Mutations at the interface between a minibinder and a Methanosarcinaceae protein

The target is a carboxypeptidase regulatory-like domain-containing protein from Methanosarcinaceae, possibly a single domain of it. Its binding site combines a hydrophobic helix, strands bearing valines and polar side chains, and neighboring loops with acidic residues.

Target sequence: MVALAALIAIIPPPTKNMAVTIDSVCLNSASPNPGNTVIIDSTTANSPFAIDVELSVTDPDGYPVRDANVVLRGLGGVATSVTDDTGYCKLTTSNTTSGDEISLGANQNEGSMDLTISADGFYDYEKTNAVRIVRTT

Starting binder sequence: SNSPYSDEFIEEQFKEMAKAAIEELKSLKTKEDKKDYRADQKVFLFGIIARRVLSKSLKSILDKHFVEMEKEMKKIIKAN

Modelled complex:
Amino acid sequence: MVALAALIAIIPPPTKNMAVTIDSVCLNSASPNPGNTVIIDSTTANSPFAIDVELSVTDPDGYPVRDANVVLRGLGGVATSVTDDTGYCKLTTSNTTSGDEISLGANQNEGSMDLTISADGFYDYEKTNAVRIVRTT
Amino acid sequence: SNSPYSDEFIEEQFKEMAKAAIEELKSLKTKEDKKDYRADQKVFLFGIIARRVLSKSLKSILDKHFVEMEKEMKKIIKAN
């Protein structure tokens, strides 16, 4: 059996870093807010919920990085997306093929999600605690 | 796209990887371990679908197989 990972071996070696800006975060269906923190109330925190994250990726010269594979993971879920021609993507943790609903643990007032991004010709980008979830009360 | 392999070969390899992932998922004991494994496979297999070397039509086909795998994995986890 030939692993499909062998096809990845023809990818150009990395030569550049990515720069990443989190443009906004919010509860799913809420108005987006600048910054990296989603604030939820106690009723939302008692069950799985979804957030949306918008972000942009650029190369060292400030050009958009398209077709970058973006992964946001934590709080029991994984969300994935691919950047468009402007280097933009939207991640959602709705229960879909590209996302999973997330939750805080019982008696947890906060949690976070980690961001990883890969693109052909770039070093992998990793940011721990890229998105923060905070429960009021 | 610039892949040295045919679309048919790539599709078959992807299907075998999805099948193998489902079987490994079944072998794990706890719901937590199954959830972690599914998350790892989701990241890995989605990364393959996202590769620029794959044609748009092939990506659409692989996405359908990925969706089928995800449905089955969620069912197995729920039953645990």

The 80-residue binder lays its second helix across the target's strands, while its third helix reaches the loop around target Thr97. All structures and outcomes here are computed predictions, not experimental measurements. Each design is made from, and compared with, the best one so far, called the baseline.

1. Glu16→Phe replaces a first-helix residue that has no stable contact with the target. The mutation is predicted to be neutral and is not kept. Phenylalanine finds no lasting partner either, which probably explains why so different a side chain matters so little.

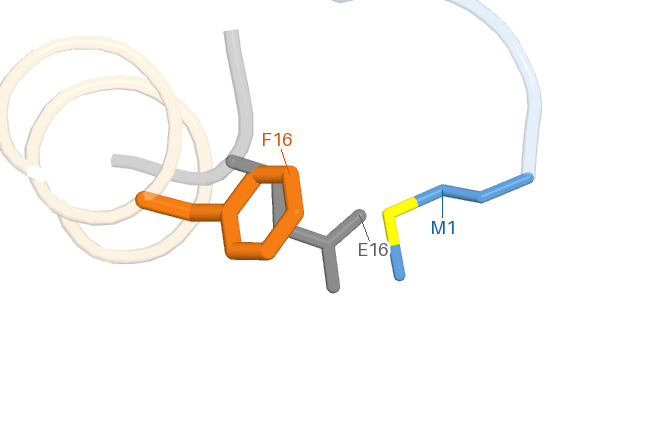
Glu16→Phe with target Met1, showing the old side chain in gray, the new in orange and the target in blue. These views use one predicted model apiece and draw its polar contacts as dashes; the discussion ignores those that don't recur across predictions.

2. Val67→Ala shortens a third-helix side chain resting on target Thr97. The design scores level with the baseline, which stands. Alanine still reaches Thr97, suggesting that valine's extra bulk is dispensable, and binder Gln13 picks up target Ala3.

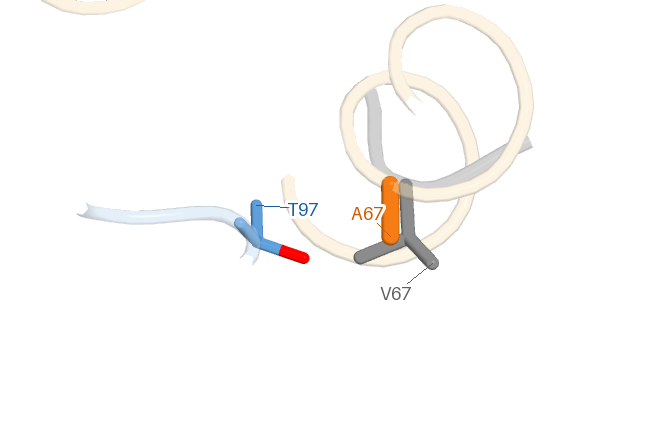
Val67→Ala beside target Thr97.

3. Asp40→Ser removes a second-helix carboxylate that forms a salt bridge with target Arg73. It is expected to reduce affinity and is discarded. No reliable binding geometry emerges, plausibly because a neutral hydroxyl cannot replace the charge pairing.

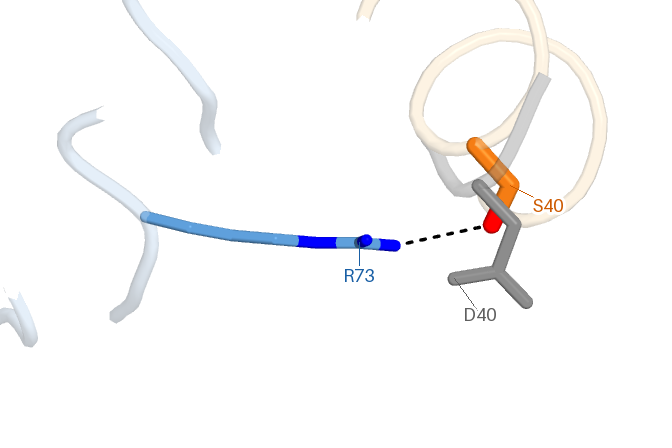
Asp40→Ser beside target Arg73.

4. Ile10→Val, Lys42→His and Val43→Tyr come together. Binder Ile10, in a loop, touches target Leu7. In the second helix, Lys42 pairs with target Asp100 and hydrogen-bonds to the target backbone, while Val43 meets target Val71. The combination is predicted to be neutral and is not adopted. Val10 keeps its contact, His42 hydrogen-bonds to target Thr80, and Tyr43 lies against target Val71 and Thr116, with a backbone hydrogen bond to Asn69. These gains may offset the lost lysine interactions.

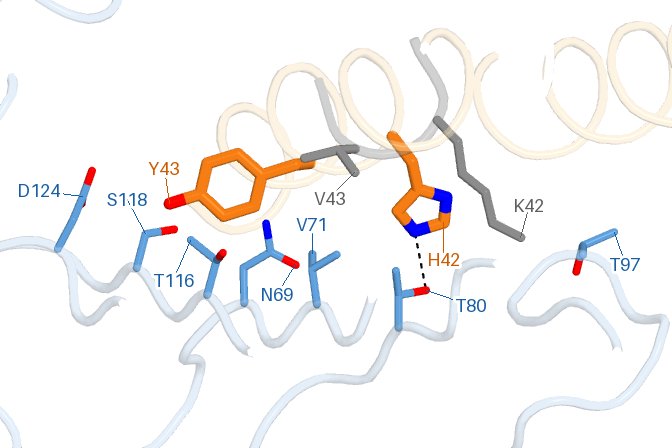
Lys42→His and Val43→Tyr among target residues including Asn69, Val71, Thr80 and Thr116.

5. Asp40→Glu lengthens the partner of target Arg73, and Arg52→Ser shortens a second-helix residue that touches target Asp67 and hydrogen-bonds to the backbone of Arg66. The pair is computed to be unfavorable and is dropped. The binder cannot be placed with confidence, and either altered salt-bridge geometry or the missing arginine could be responsible.

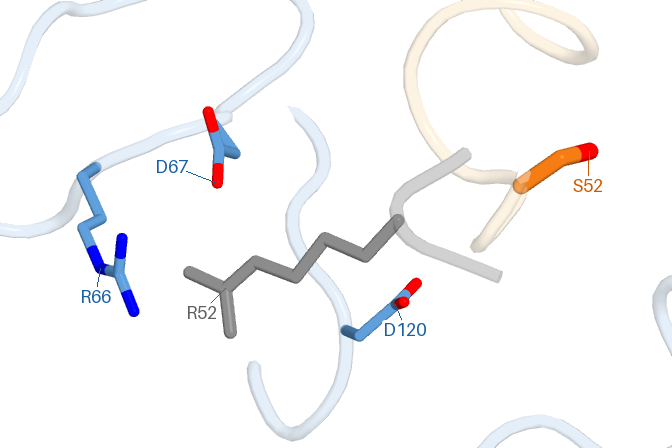
Arg52→Ser, overlaid on the earlier pose, with target Arg66, Asp67 and Asp120.

6. Ala39→Trp enlarges a second-helix residue that only grazes target Arg73 and Val78. This design is less likely to bind, by the model, and is set aside. Its placement is uncertain, perhaps because the rigid indole is too bulky for this surface.

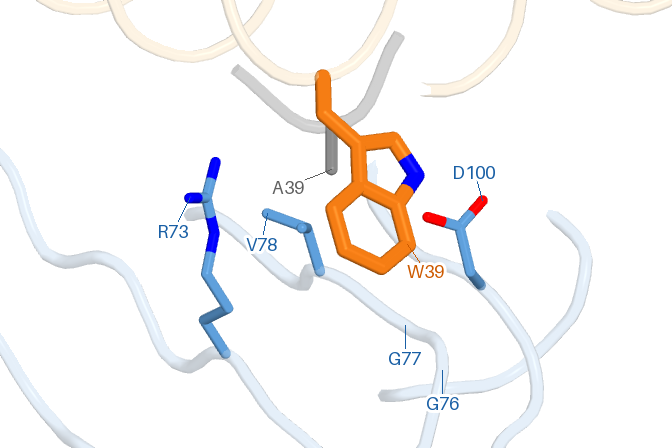
Ala39→Trp with target Arg73, Gly76, Gly77, Val78 and Asp100.

7. Ala39→Leu changes the same lightly contacting alanine. The mutation is expected to enhance affinity, and the design becomes the baseline. Leucine settles against target Gly76, Gly77 and Val78, although binder Lys42 and Phe46 give up some contacts. Glycines leave the backbone exposed, and a medium-sized aliphatic side chain seems well suited to covering it.

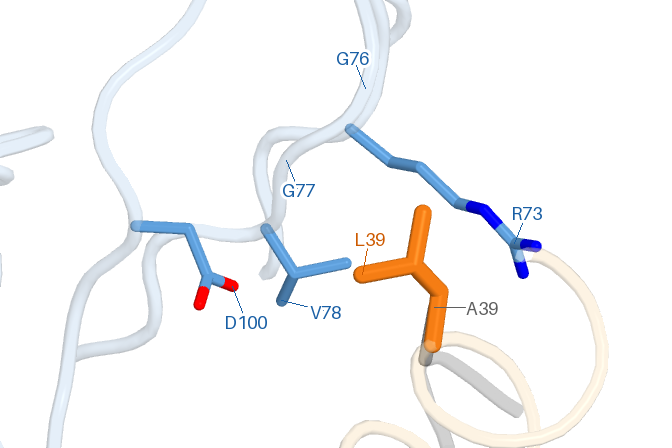
Ala39→Leu with target Arg73, Gly76, Gly77, Val78 and Asp100.

8. Gln13→Leu alters a first-helix residue without a steady partner, while Leu39→Gly removes the side chain covering the target's glycine patch. The design scores below the baseline and is not kept. Leu13 reaches target Ala3, but Gly39 merely brushes target Arg73 and Val78. Uncovering the patch is a likely cause, though the mutations are not separated.

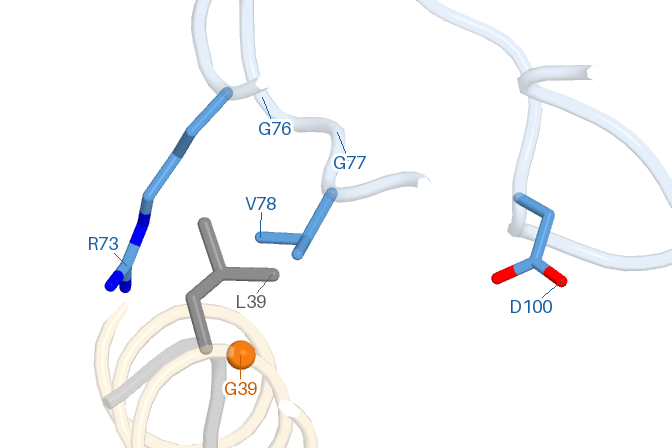
Leu39→Gly with target Arg73, Gly76, Gly77, Val78 and Asp100.

9. Gly47→Leu adds a side chain where the second helix skims target Asn69, and Asn80→Gln changes the binder's last residue, which has no stable contact. Together they are predicted to be strongly deleterious and are discarded. No dependable complex is obtained, so contacts cannot explain the loss.

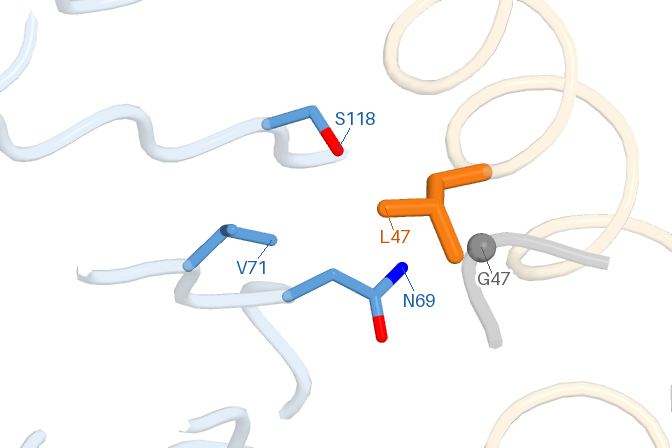
Gly47→Leu with target Asn69, Val71 and Ser118.

10. Ile10→Asn, Ala50→Thr and Arg52→Leu are combined. In this baseline Ile10 has no steady partner, second-helix Ala50 touches target Asn69, and Arg52 pairs with target Asp67 while lying near the like-charged Arg66. The design scores above the baseline and replaces it. The binder shifts, Thr50 hydrogen-bonds to target Asn69 and meets Val82, and Leu52 grazes target Leu7. The new hydrogen bond and relief of charge repulsion may both contribute.

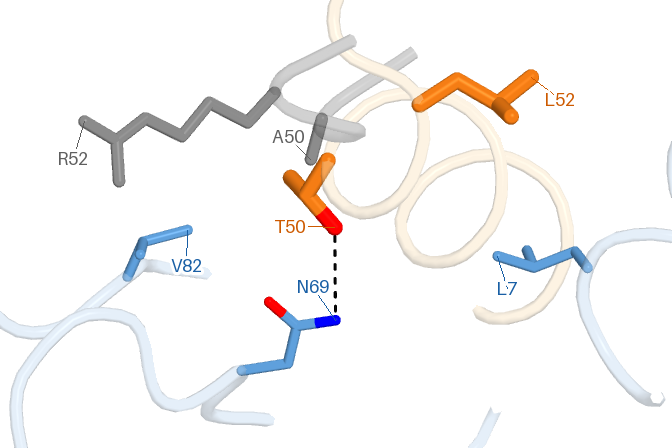
Arg52→Leu and Ala50→Thr with target Leu7, Asn69 and Val82, the old binder overlaid on the new pose.

11. Thr50→Ser takes a methyl group from the residue contacting target Asn69 and Val82, and Ile61→Val trims a third-helix residue with no lasting target contact. The pair is expected to reduce affinity sharply and is dropped. With no trustworthy pose, the loss cannot be traced to either mutation from this design alone.

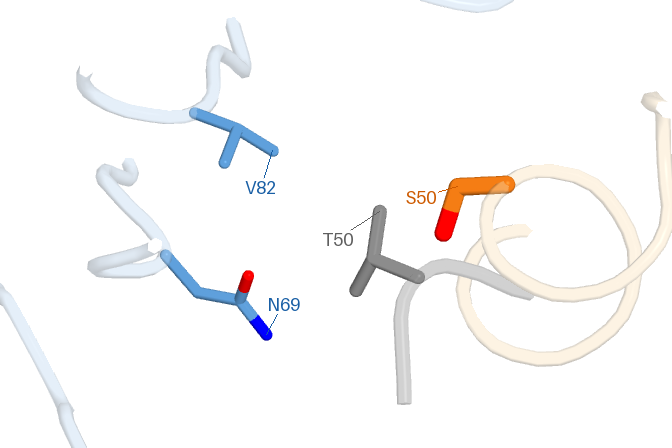
Thr50→Ser, overlaid on the earlier pose, with target Asn69 and Val82.

12. Gly47→Glu introduces a charge where glycine lightly touches target Asn69, and Phe66→Tyr adds a hydroxyl to a third-helix ring resting on target Thr97. The result is computed to be highly unfavorable, and the baseline stands. The complex is poorly defined, and burying either polar group could be costly.

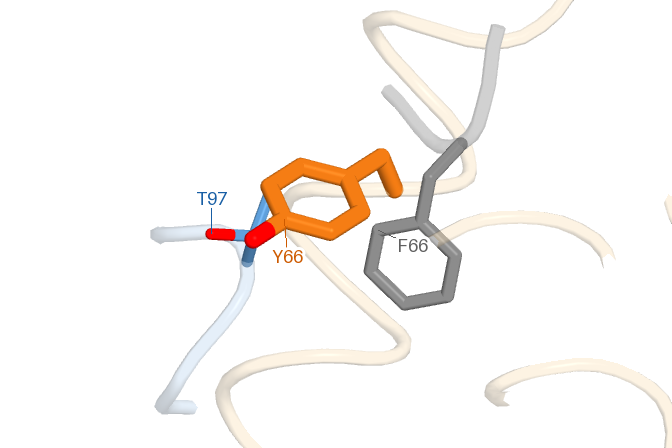
Phe66→Tyr, overlaid on the earlier pose, with target Thr97.

13. Leu39→Ser, Phe44→His and Arg51→Gln all fall in the second helix. Leu39 covers target Arg73 and the glycine patch, Phe44 brushes target Leu4, and Arg51 hydrogen-bonds to target Ser118 and pairs with Asp120. The design is far less likely to bind, by the model, and is rejected. It has no convincing pose, possibly because two hydrophobic side chains and a salt bridge disappear at once.

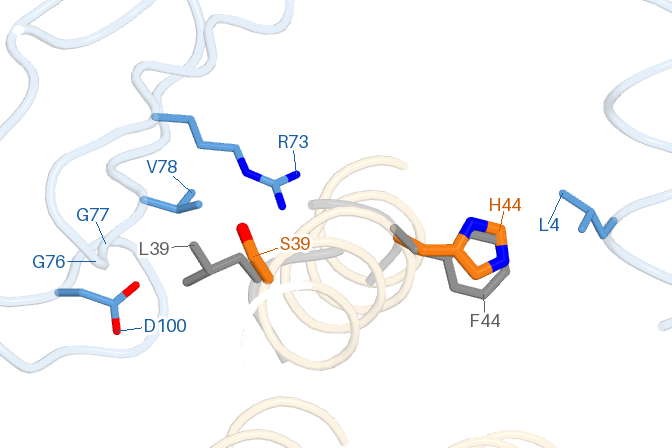
Leu39→Ser and Phe44→His, overlaid on the earlier pose, with target residues including Leu4, Arg73, Gly76, Gly77 and Val78.

14. Thr50→Ala restores the starting residue in place of the threonine that engages target Asn69 and Val82. The reversal is predicted to be deleterious, so threonine stays. Alanine scarcely reaches either partner, and binder Phe46 loses target Asn69 and Val71. Threonine's hydroxyl and methyl groups appear to suit this mixed polar and hydrophobic spot.

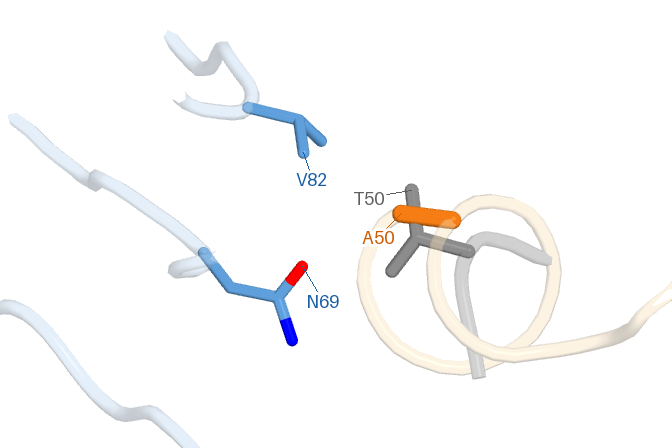
Thr50→Ala with target Asn69 and Val82.

15. Ile61→Val, now alone, shortens the third-helix residue that lacks a steady target contact. The design scores far below the baseline and is discarded. Valine has no partner on the target either, yet binder Phe46 loses target Asn69, Val71 and Val82. Ile61 may support the interface through packing within the binder, and its mutation could suffice to explain design 11.

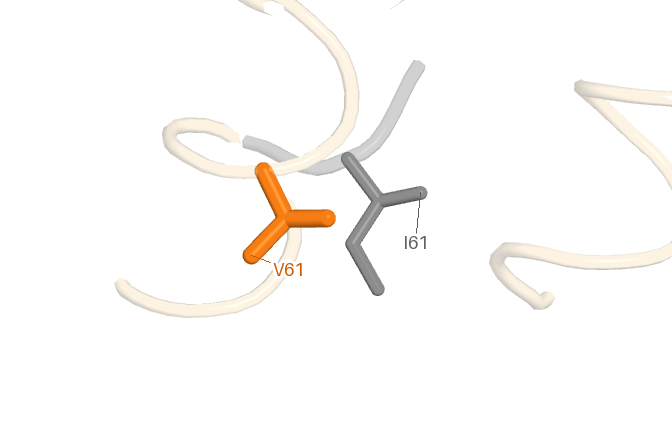
Ile61→Val, with no target residue close enough to draw.

16. Asp36→Glu and Leu45→Phe enlarge two second-helix residues. Asp36 has a backbone hydrogen bond with target Arg73, whereas Leu45 has no stable target contact. The pair is predicted to be beneficial and is carried forward. Glu36 keeps the hydrogen bond and adds a salt bridge to Arg73, presumably through its longer reach, while binder Val67 and Lys74 regain target Thr97 and Asn95, respectively. Phe45 makes no steady contact but could help indirectly.

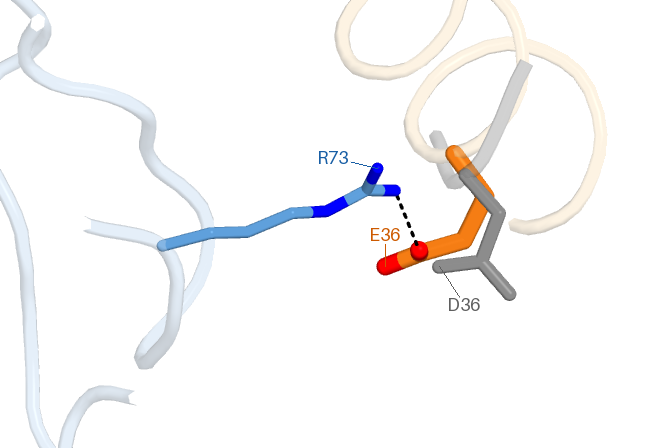
Asp36→Glu beside target Arg73.

17. Gly47→Leu, on its own, replaces the glycine skimming target Asn69. It is computed to be favorable and enters the baseline. Leucine packs against Asn69 and binder Phe44 gains target Leu7, although Glu36 and Leu39 each lose a contact with target Arg73. Leucine may fill a gap and steady the helix. The contrast with design 9 could reflect either Asn80→Gln there or the mutations adopted since.

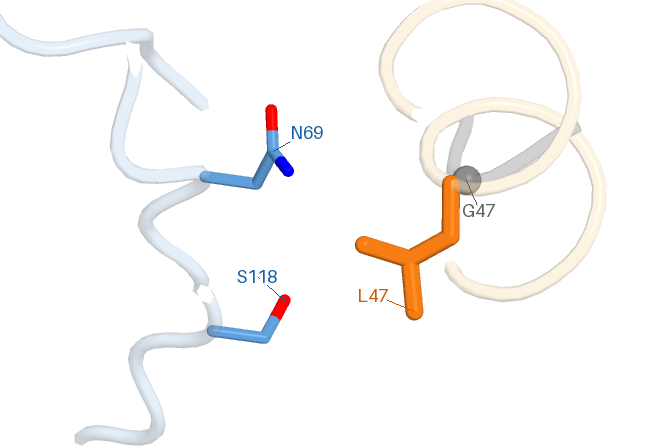
Gly47→Leu with target Asn69 and Ser118.

18. Leu39→Phe substitutes an aromatic ring for the side chain on target Gly76, Gly77 and Val78. It is expected to reduce affinity, so leucine remains. Phenylalanine touches the same three residues, but binder Lys42 loses its packing against target Thr97 and Asp100, suggesting that the ring disturbs its neighbor.

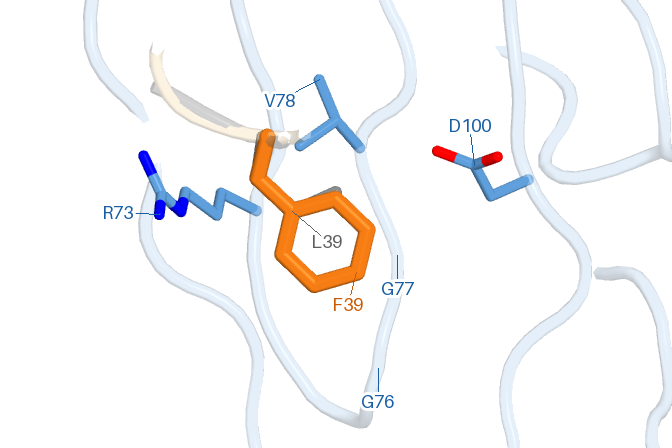
Leu39→Phe with target Arg73, Gly76, Gly77, Val78 and Asp100.

19. Lys42→Ile, Val43→Met and Phe66→Ile are made together. Lys42 pairs with target Asp100 and hydrogen-bonds to the backbone of Thr96 and Gly99, Val43 contacts target Val71 and Val78, and Phe66 rests on target Thr97. The design scores far below the baseline and is not kept. No reliable pose is found. Isoleucine cannot reproduce lysine's polar interactions, though the other mutations may share the responsibility.

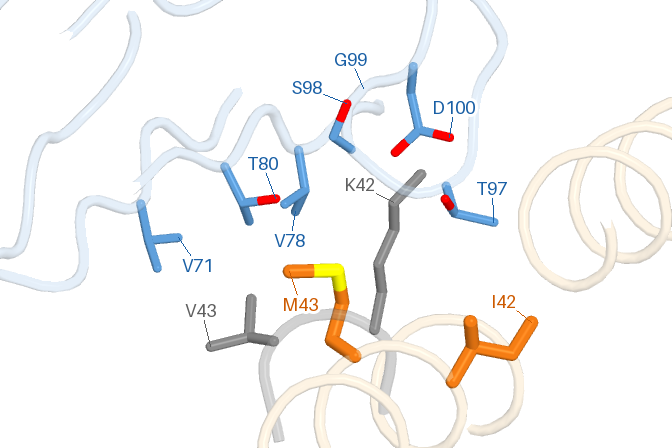
Lys42→Ile and Val43→Met, overlaid on the earlier pose, with target residues including Val71, Val78, Thr97, Gly99 and Asp100.

The best overall is design 17, which scores far above the starting binder and has a confidently predicted interface. It carries Ile10→Asn, Asp36→Glu, Ala39→Leu, Leu45→Phe, Gly47→Leu, Ala50→Thr and Arg52→Leu.

Final binder sequence: SNSPYSDEFNEEQFKEMAKAAIEELKSLKTKEDKKEYRLDQKVFFFLIITRLVLSKSLKSILDKHFVEMEKEMKKIIKAN

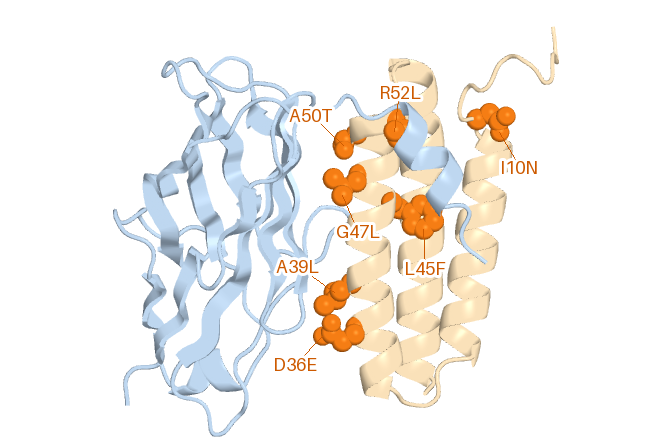
The final complex, with the target in pale blue, the binder in pale orange and side chains that differ from the start as orange spheres.

For this target, the predictions favor a binder whose second helix sets hydrophobic side chains among complementary charges. Acidic residues at binder positions 36 and 40 pair with target Arg73, basic residues at 38 and 42 with target Asp100, and arginine at 51 with target Asp120. Leucine at 39 covers the target's glycine patch, valine at 43 and phenylalanine at 46 cover its strand valines, and leucine at 47 and threonine at 50 engage target Asn69. Hydrophobic residues at 44, 48 and 52 meet the target helix around Leu7, while those at 66 and 67 rest on target Thr97.

The predictions disfavor aromatic or very small residues at binder position 39, loss of the charge at 40, and alanine at 50. Replacing Lys42 or Arg51 also looks risky, though that evidence comes only from combined mutations, and one combination with histidine at 42 is tolerated. They also favor keeping binder Ile61, where removing a single carbon is computed to be very costly even without a steady contact to the target.